The starting design was a 90-residue helical minibinder set against a helix-turn-helix DNA-binding domain protein from unclassified Caudoviricetes. All structures and changes in binding described here were computed, not measured.

Target sequence: MKEKNVQKSTTPTRSEPTDLTYAVGLRVRALRERAGMTQVELASAVGYKDGTSITFIEQGRNNIKPDVLLLLCTALGTSPNELFGWDEGKK

Starting design: MRELSLNAQIAKMIMRMQAEERGDERARRVVELIDRMERAEGEELKAVAFELFEFYNSLGKAPIGMYYFMNVILDEAEEALKELEAEEAQ

Here is the predicted structure of the unmutated complex.
């Protein structure tokens, strides 16, 4: 028999972050343009049906699903470090 | 032992990469917390989830990817807490 409600921690709250989705979207757009690809071409390279998902990502309306992330980096000729800013300030 | 979702597995892999390749001490801490979350039950799960949220709320200046993938990890922690709370309410 176990009744352990010693501490009723409610779900912790997150502080509000900056607009991460918008910042990532701008980076995706810049890298796509550097690679000389259209949104439709990038969408095809990562297995999307048409360019709409790429458009929404670039506009900061959708997040990149992590399972698409590696395909996206490969298609763009980039790395997670470059896309997500672990390389900034180093150069 | 709790199995991470695919999205959380990817987030953990990214954090491990930053810890090992770039010496990112905060990323290393995150990997340690995720390892604990995978093993945690009951009150221990609540404790590690709290630590993950406190880590996130204390990040301050950090690469955009640290925030981005921490949100994936926090989503995983919230799901685990919901499951635990549902089990305890039964």

The binder lay on the target mainly through helices 1, 3 and 4. Helix 1 reached from the target's Pro66 and Asp67 to its Asn81 and Trp86. The start of helix 4 covered a hydrophobic surface including target Leu20, Val24 and Phe84, while its later turns joined helix 3 in holding the target loop around Arg14.

## Variant 1: F53H

The helix 3 swap F53H was predicted to improve binding and was carried forward. Binder Phe53 had rested against target Pro12 and Arg14, whereas histidine lay against Thr11 and Pro12. Among other shifts, binder Phe50 reached target Pro12 and binder Tyr56 gained a hydrogen bond to target Glu16. A smaller side chain may have let the loop settle more comfortably.

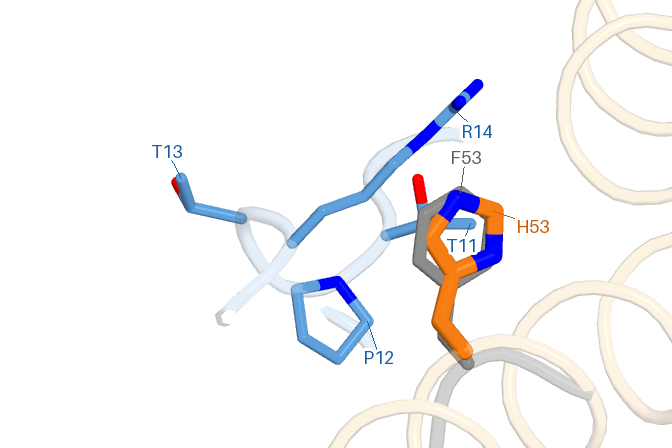
F53H beside target Thr11 to Arg14, with the old side chain gray, the new one orange and target residues blue. Only one of the repeated predictions is pictured each time, with dashes for its possible hydrogen bonds; the discussion ignores those that don't recur across predictions.

## Variant 2: R22P and Y56F

Together, R22P and Y56F came out behind in the prediction. Binder Arg22 gave up its salt bridge to target Asp87 for a proline contact with Trp86. Binder Phe56 still touched target Arg14 and Glu16 but lacked the hydroxyl that had bonded to Glu16. Either loss, or proline straining helix 1, could have been responsible.

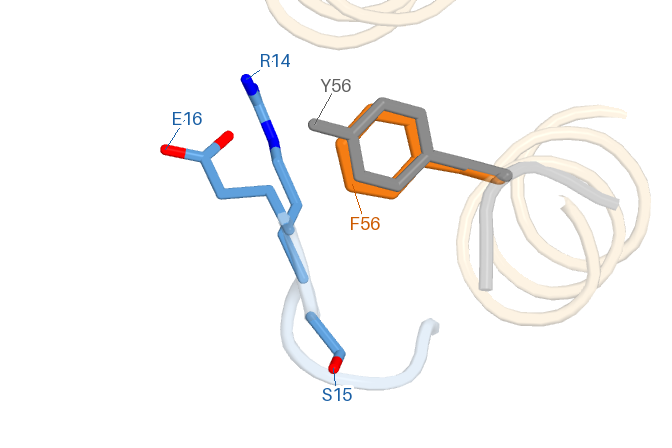
Y56F with target Arg14, Ser15 and Glu16.

## Variant 3: D75E

With D75E in helix 4, predicted binding was weaker. Binder Asp75 had formed a salt bridge with target Arg14, which glutamate only grazed. Since the charge was unchanged, the extra methylene probably put the carboxylate out of position.

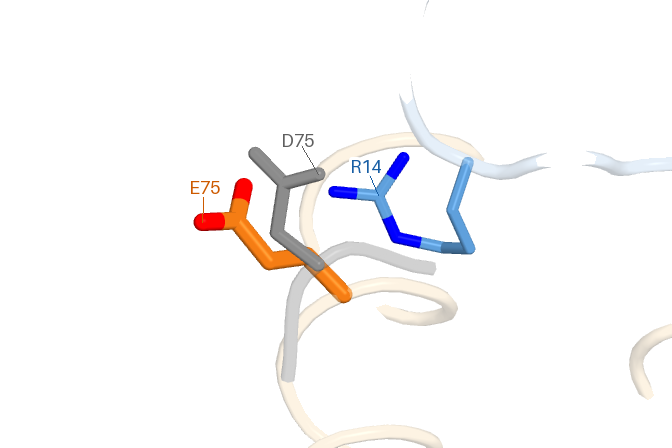
D75E next to target Arg14.

## Variant 4: Y67M and E78G

The helix 4 pair Y67M and E78G was predicted to impair binding severely. Binder Tyr67 had covered target Glu16, Pro17 and Leu20, and binder Glu78 had paired with target Arg14. The variant could not be placed reliably on the target, so its new contacts were unknown, and neither swap could be singled out.

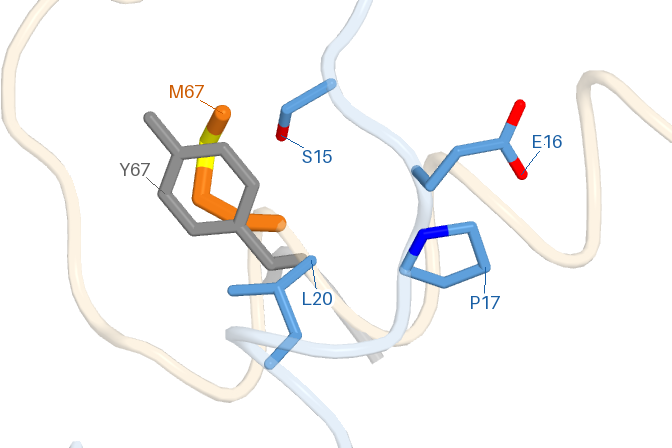
Y67M among target Ser15, Glu16, Pro17 and Leu20.

## Variant 5: F69D

F69D fell far behind in the prediction. From helix 4, binder Phe69 had nestled among target Pro66, Phe84 and Trp86. No dependable arrangement emerged with aspartate, plausibly because a small charged group is costly to bury among nonpolar rings.

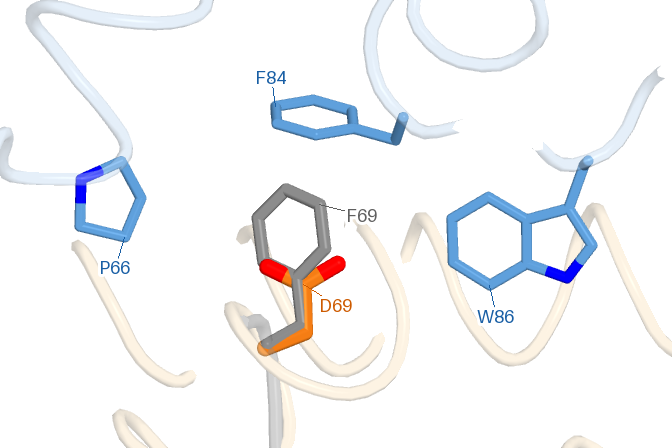
F69D laid onto the earlier design's pose, with target Pro66, Phe84 and Trp86.

## Variant 6: G65V

Predicted binding weakened with G65V, near the start of helix 4. Binder Gly65 had made a hydrogen bond between its own backbone and that of target Phe84. Valine touched Phe84 and Trp86 but lost this bond, suggesting that its branched side chain obstructed the close approach glycine allowed.

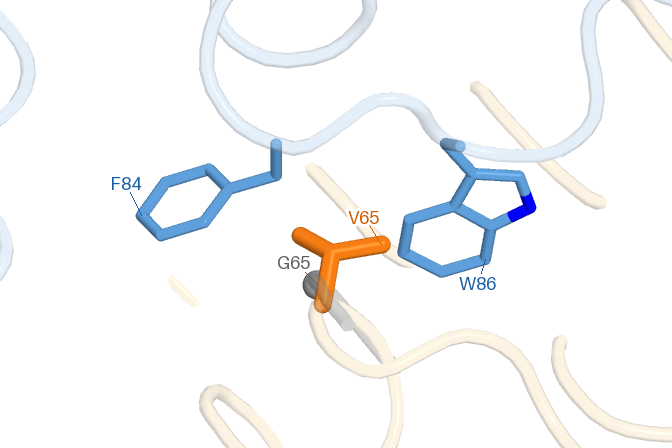
G65V against target Phe84 and Trp86.

## Variant 7: Q18N

Q18N in helix 1 made predicted binding much stronger and joined F53H in the best design so far. Like glutamine, binder Asn18 hydrogen-bonded to target Asn81 and leaned on Trp86. Elsewhere, binder Met15 gained contact with target Trp86, and binder Tyr68 with target Pro66. The shorter amide may have allowed a snugger fit, although such similar contacts did not explain the size of the gain.

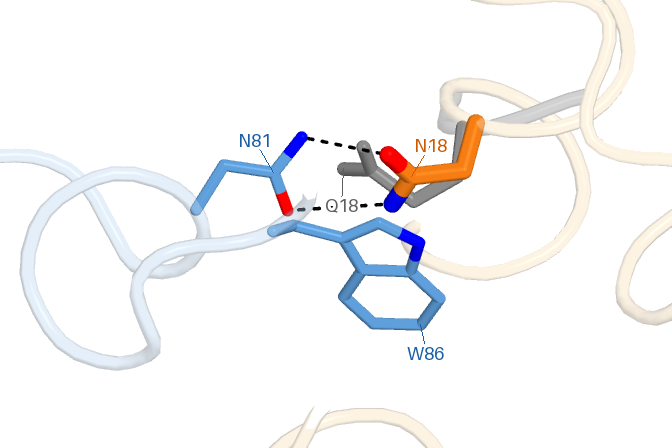
Q18N with target Asn81 and Trp86.

## Variant 8: N7L

N7L, also in helix 1, was predicted to impair binding greatly. Binder Asn7 had touched target Pro66 and hydrogen-bonded to the backbone of Asp67. Leucine kept only the Pro66 contact, and binder Ile10 also parted from Asp67, so the polar bond may have anchored this end of the helix.

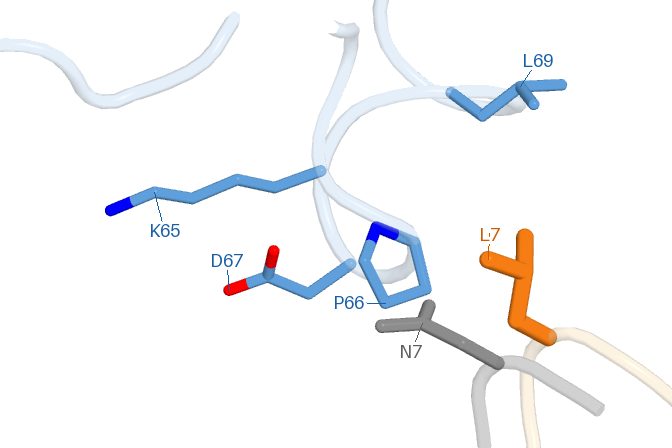
N7L near target Lys65, Pro66, Asp67 and Leu69.

## Variant 9: E78F

E78F came out behind the best design so far in the prediction. The salt bridge from binder Glu78 to target Arg14 gave way to a ring contact with target Pro12. The added nonpolar contact apparently did not repay the lost charge pairing.

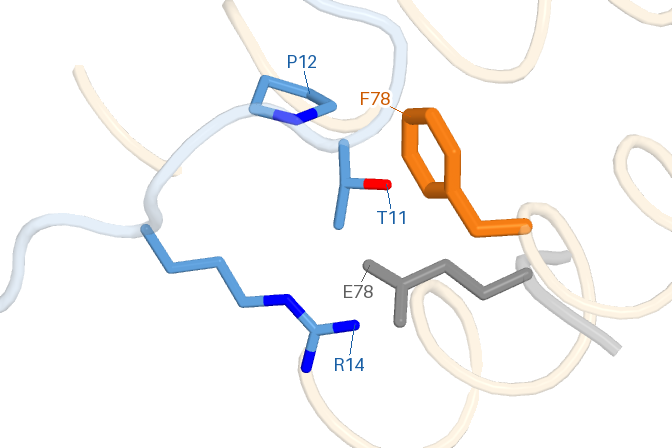
E78F beside target Thr11, Pro12 and Arg14.

## Variant 10: Y68H

Predicted binding was far weaker with Y68H in helix 4. Binder Tyr68 had hydrogen-bonded to the backbone of target Ile64 while contacting target Pro66, Leu69 and Phe84. Histidine kept the bond and touched target Ile64 and Phe84, but lost Pro66 and Leu69. Its smaller, more polar ring probably filled this hydrophobic site less well.

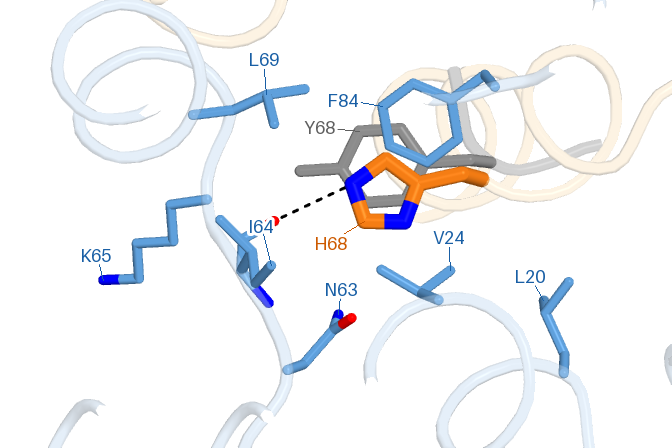
Y68H among target residues including Ile64, Leu69 and Phe84.

## Variant 11: N7D and Y68F

Combining N7D with Y68F left the variant far behind in the prediction. Binder Asp7 lost the bond to the backbone of target Asp67 and brought a like charge near it. Binder Phe68 retained hydrophobic contacts but had no hydroxyl for the backbone of target Ile64. Both changes were plausible liabilities, and their effects could not be separated.

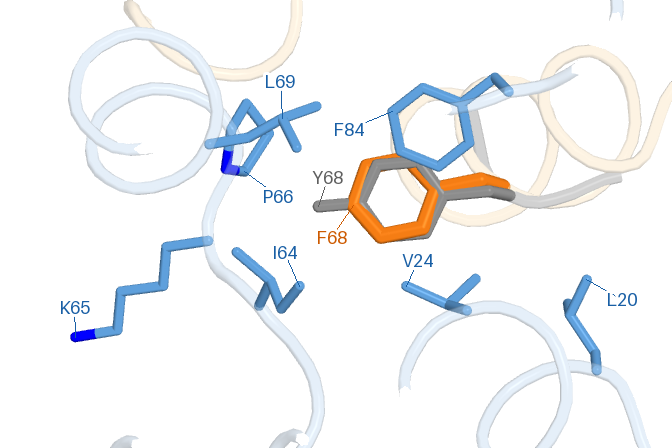
Y68F with target residues including Ile64, Pro66, Leu69 and Phe84.

## Variant 12: N18F

N18F sharply weakened predicted binding. Binder Phe18 still lay against target Asn81 and Trp86, but could not make asparagine's hydrogen bond to Asn81. Binder Ile14 also lost target Trp86, and binder Tyr68 and Phe69 lost target Pro66, suggesting that the bulky ring disturbed the wider fit.

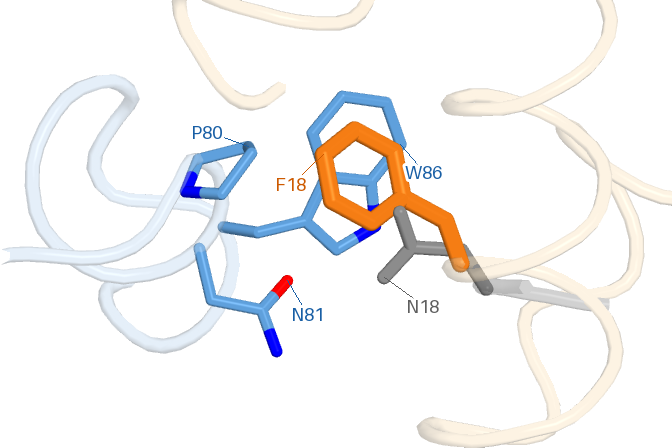
N18F next to target Pro80, Asn81 and Trp86.

## Variant 13: L74E and E85S

The helix 4 swaps L74E and E85S were predicted to impair binding heavily. Binder Leu74 had supported target Arg14, while binder Glu85 had only brushed target Ser9. Neither replacement held a lasting contact, and binder Phe50 and His53 lost their grip on the same loop. Losing leucine seemed the likelier cause, though it was not tested alone.

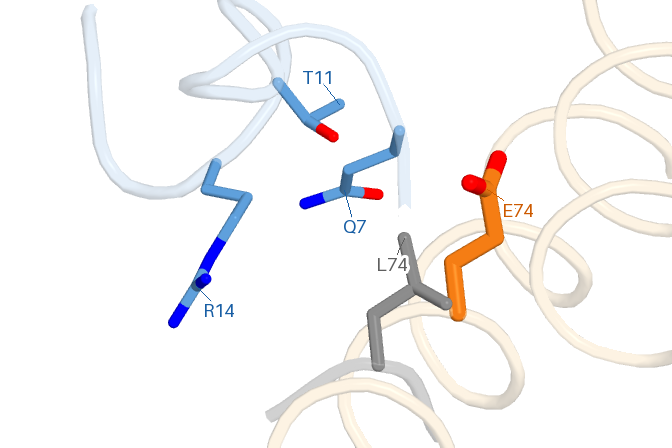
L74E with target Gln7, Thr11 and Arg14.

## Variant 14: N18M and E78D

With N18M and E78D, predicted binding was much weaker. Binder Met18 touched target Asn81 and Trp86 without the hydrogen bond, whereas binder Asp78 preserved the salt bridge to target Arg14. The parallel with N18F pointed to position 18, without excluding a cost from the shorter acid.

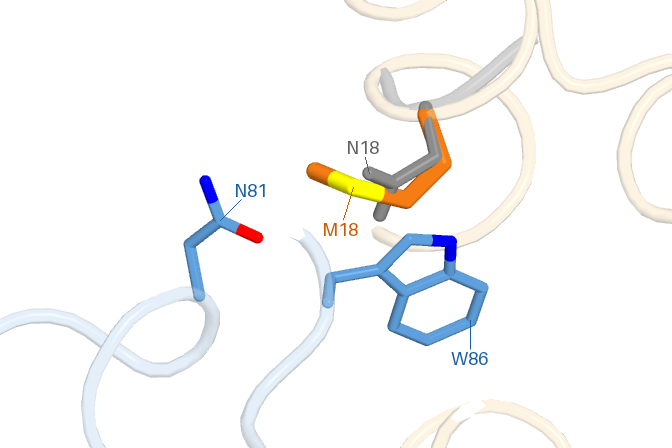
N18M beside target Asn81 and Trp86.

## Variant 15: I10R and R22H

The helix 1 pair I10R and R22H came out far behind in the prediction. Binder Ile10 had contacted target Pro66, Asp67 and Leu70, of which arginine kept only Leu70. Binder position 22 was by now marginal to the interface with either side chain, so lost hydrophobic packing at position 10 was the more likely, though unproven, explanation.

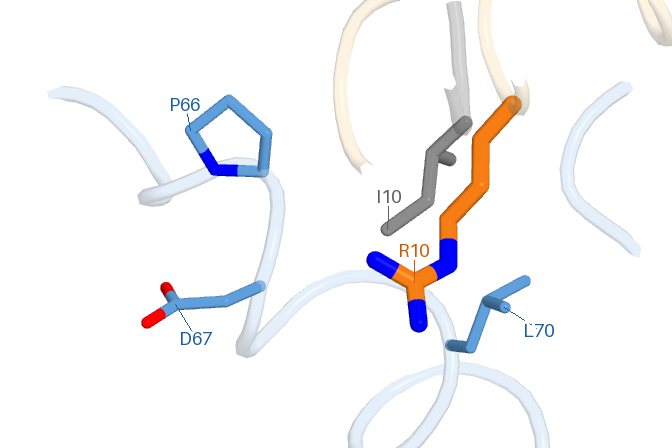
I10R near target Pro66, Asp67 and Leu70.

## Variant 16: I14M and F69W

Together, I14M and F69W were predicted to improve binding, and both were kept. Binder Met14 retained isoleucine's contact with target Pro80. Binder Trp69 kept phenylalanine's contacts with target Pro66, Leu69 and Phe84 and added Pro80. Both positions let go of target Trp86. The larger ring may have filled the hydrophobic surface better while flexible methionine made room, but neither swap was tested alone.

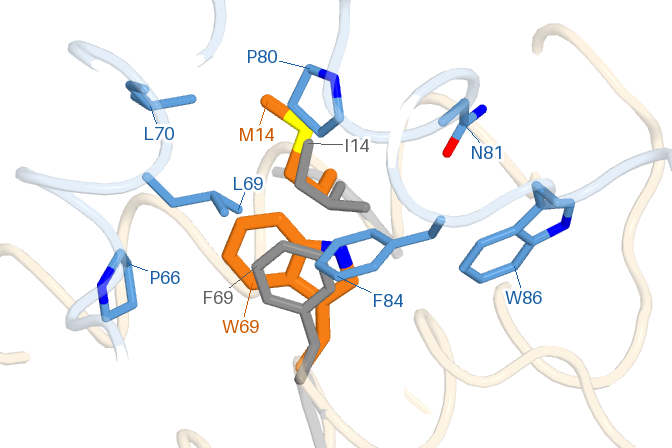
F69W and I14M among target residues including Pro66, Leu69, Pro80, Phe84 and Trp86.

## Variant 17: H53V

H53V left predicted binding essentially unchanged, and histidine was retained. Binder Val53 touched target Thr11 and Pro12 just as histidine had, while binder Asn71 lost hydrogen bonds to target Arg14 and Glu16 without evident cost. The earlier gain at position 53 may therefore have reflected smaller size more than histidine's particular chemistry.

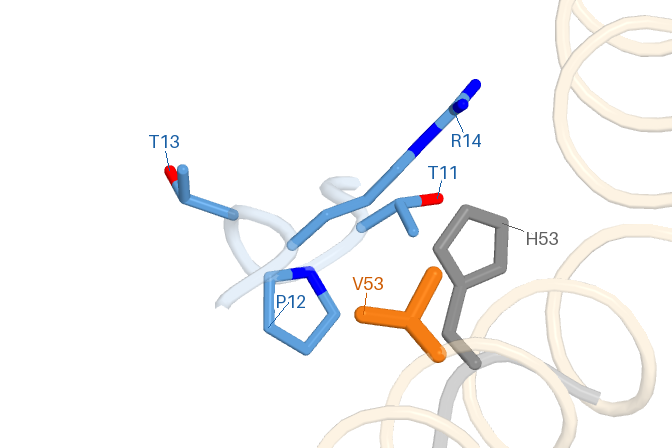
H53V alongside target Thr11 to Arg14.

## What the target wanted from a binder

The best design overall carried I14M, Q18N, F53H and F69W, and its predicted binding was far stronger than that of the starting design.

Final design: MRELSLNAQIAKMMMRMNAEERGDERARRVVELIDRMERAEGEELKAVAFELHEFYNSLGKAPIGMYYWMNVILDEAEEALKELEAEEAQ

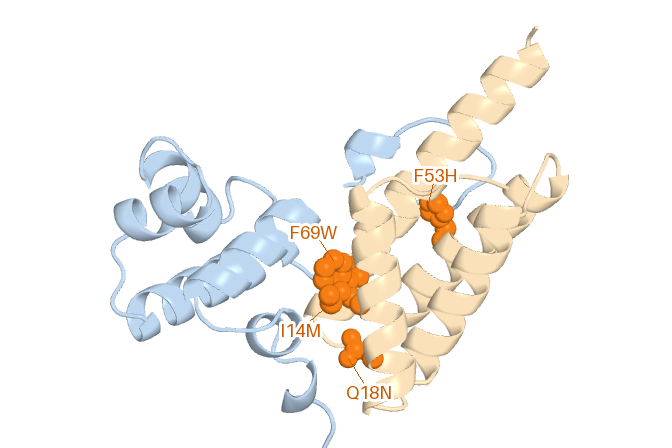
The final complex, with the target pale blue, the binder pale orange and side chains that differ from the start as orange spheres.

At the hydrophobic centre, around target Pro66, Leu69 and Phe84, the predictions favored large aromatics at binder positions 68 and 69: tyrosine at the first and tryptophan, alongside Met14, at the second. Nearby they favored precise hydrogen bonds, from binder Asn18 to target Asn81 and from binder Asn7 and Gly65 to the target backbone. Along the target loop, they preferred binder Asp75 and Glu78 facing Arg14, with histidine or valine at position 53 against Thr11 and Pro12. Binder Ile10, Tyr56, Tyr67 and Leu74 also appeared worth keeping, though only paired swaps tested them.

The predictions disfavored small polar or charged residues in the aromatic centre, nonpolar replacements for the hydrogen-bonding asparagines, and added bulk at Gly65. Side-chain length mattered even when the chemistry was conserved, as the shorter amide at binder position 18 and the shorter acid at position 75 each came out ahead in the prediction.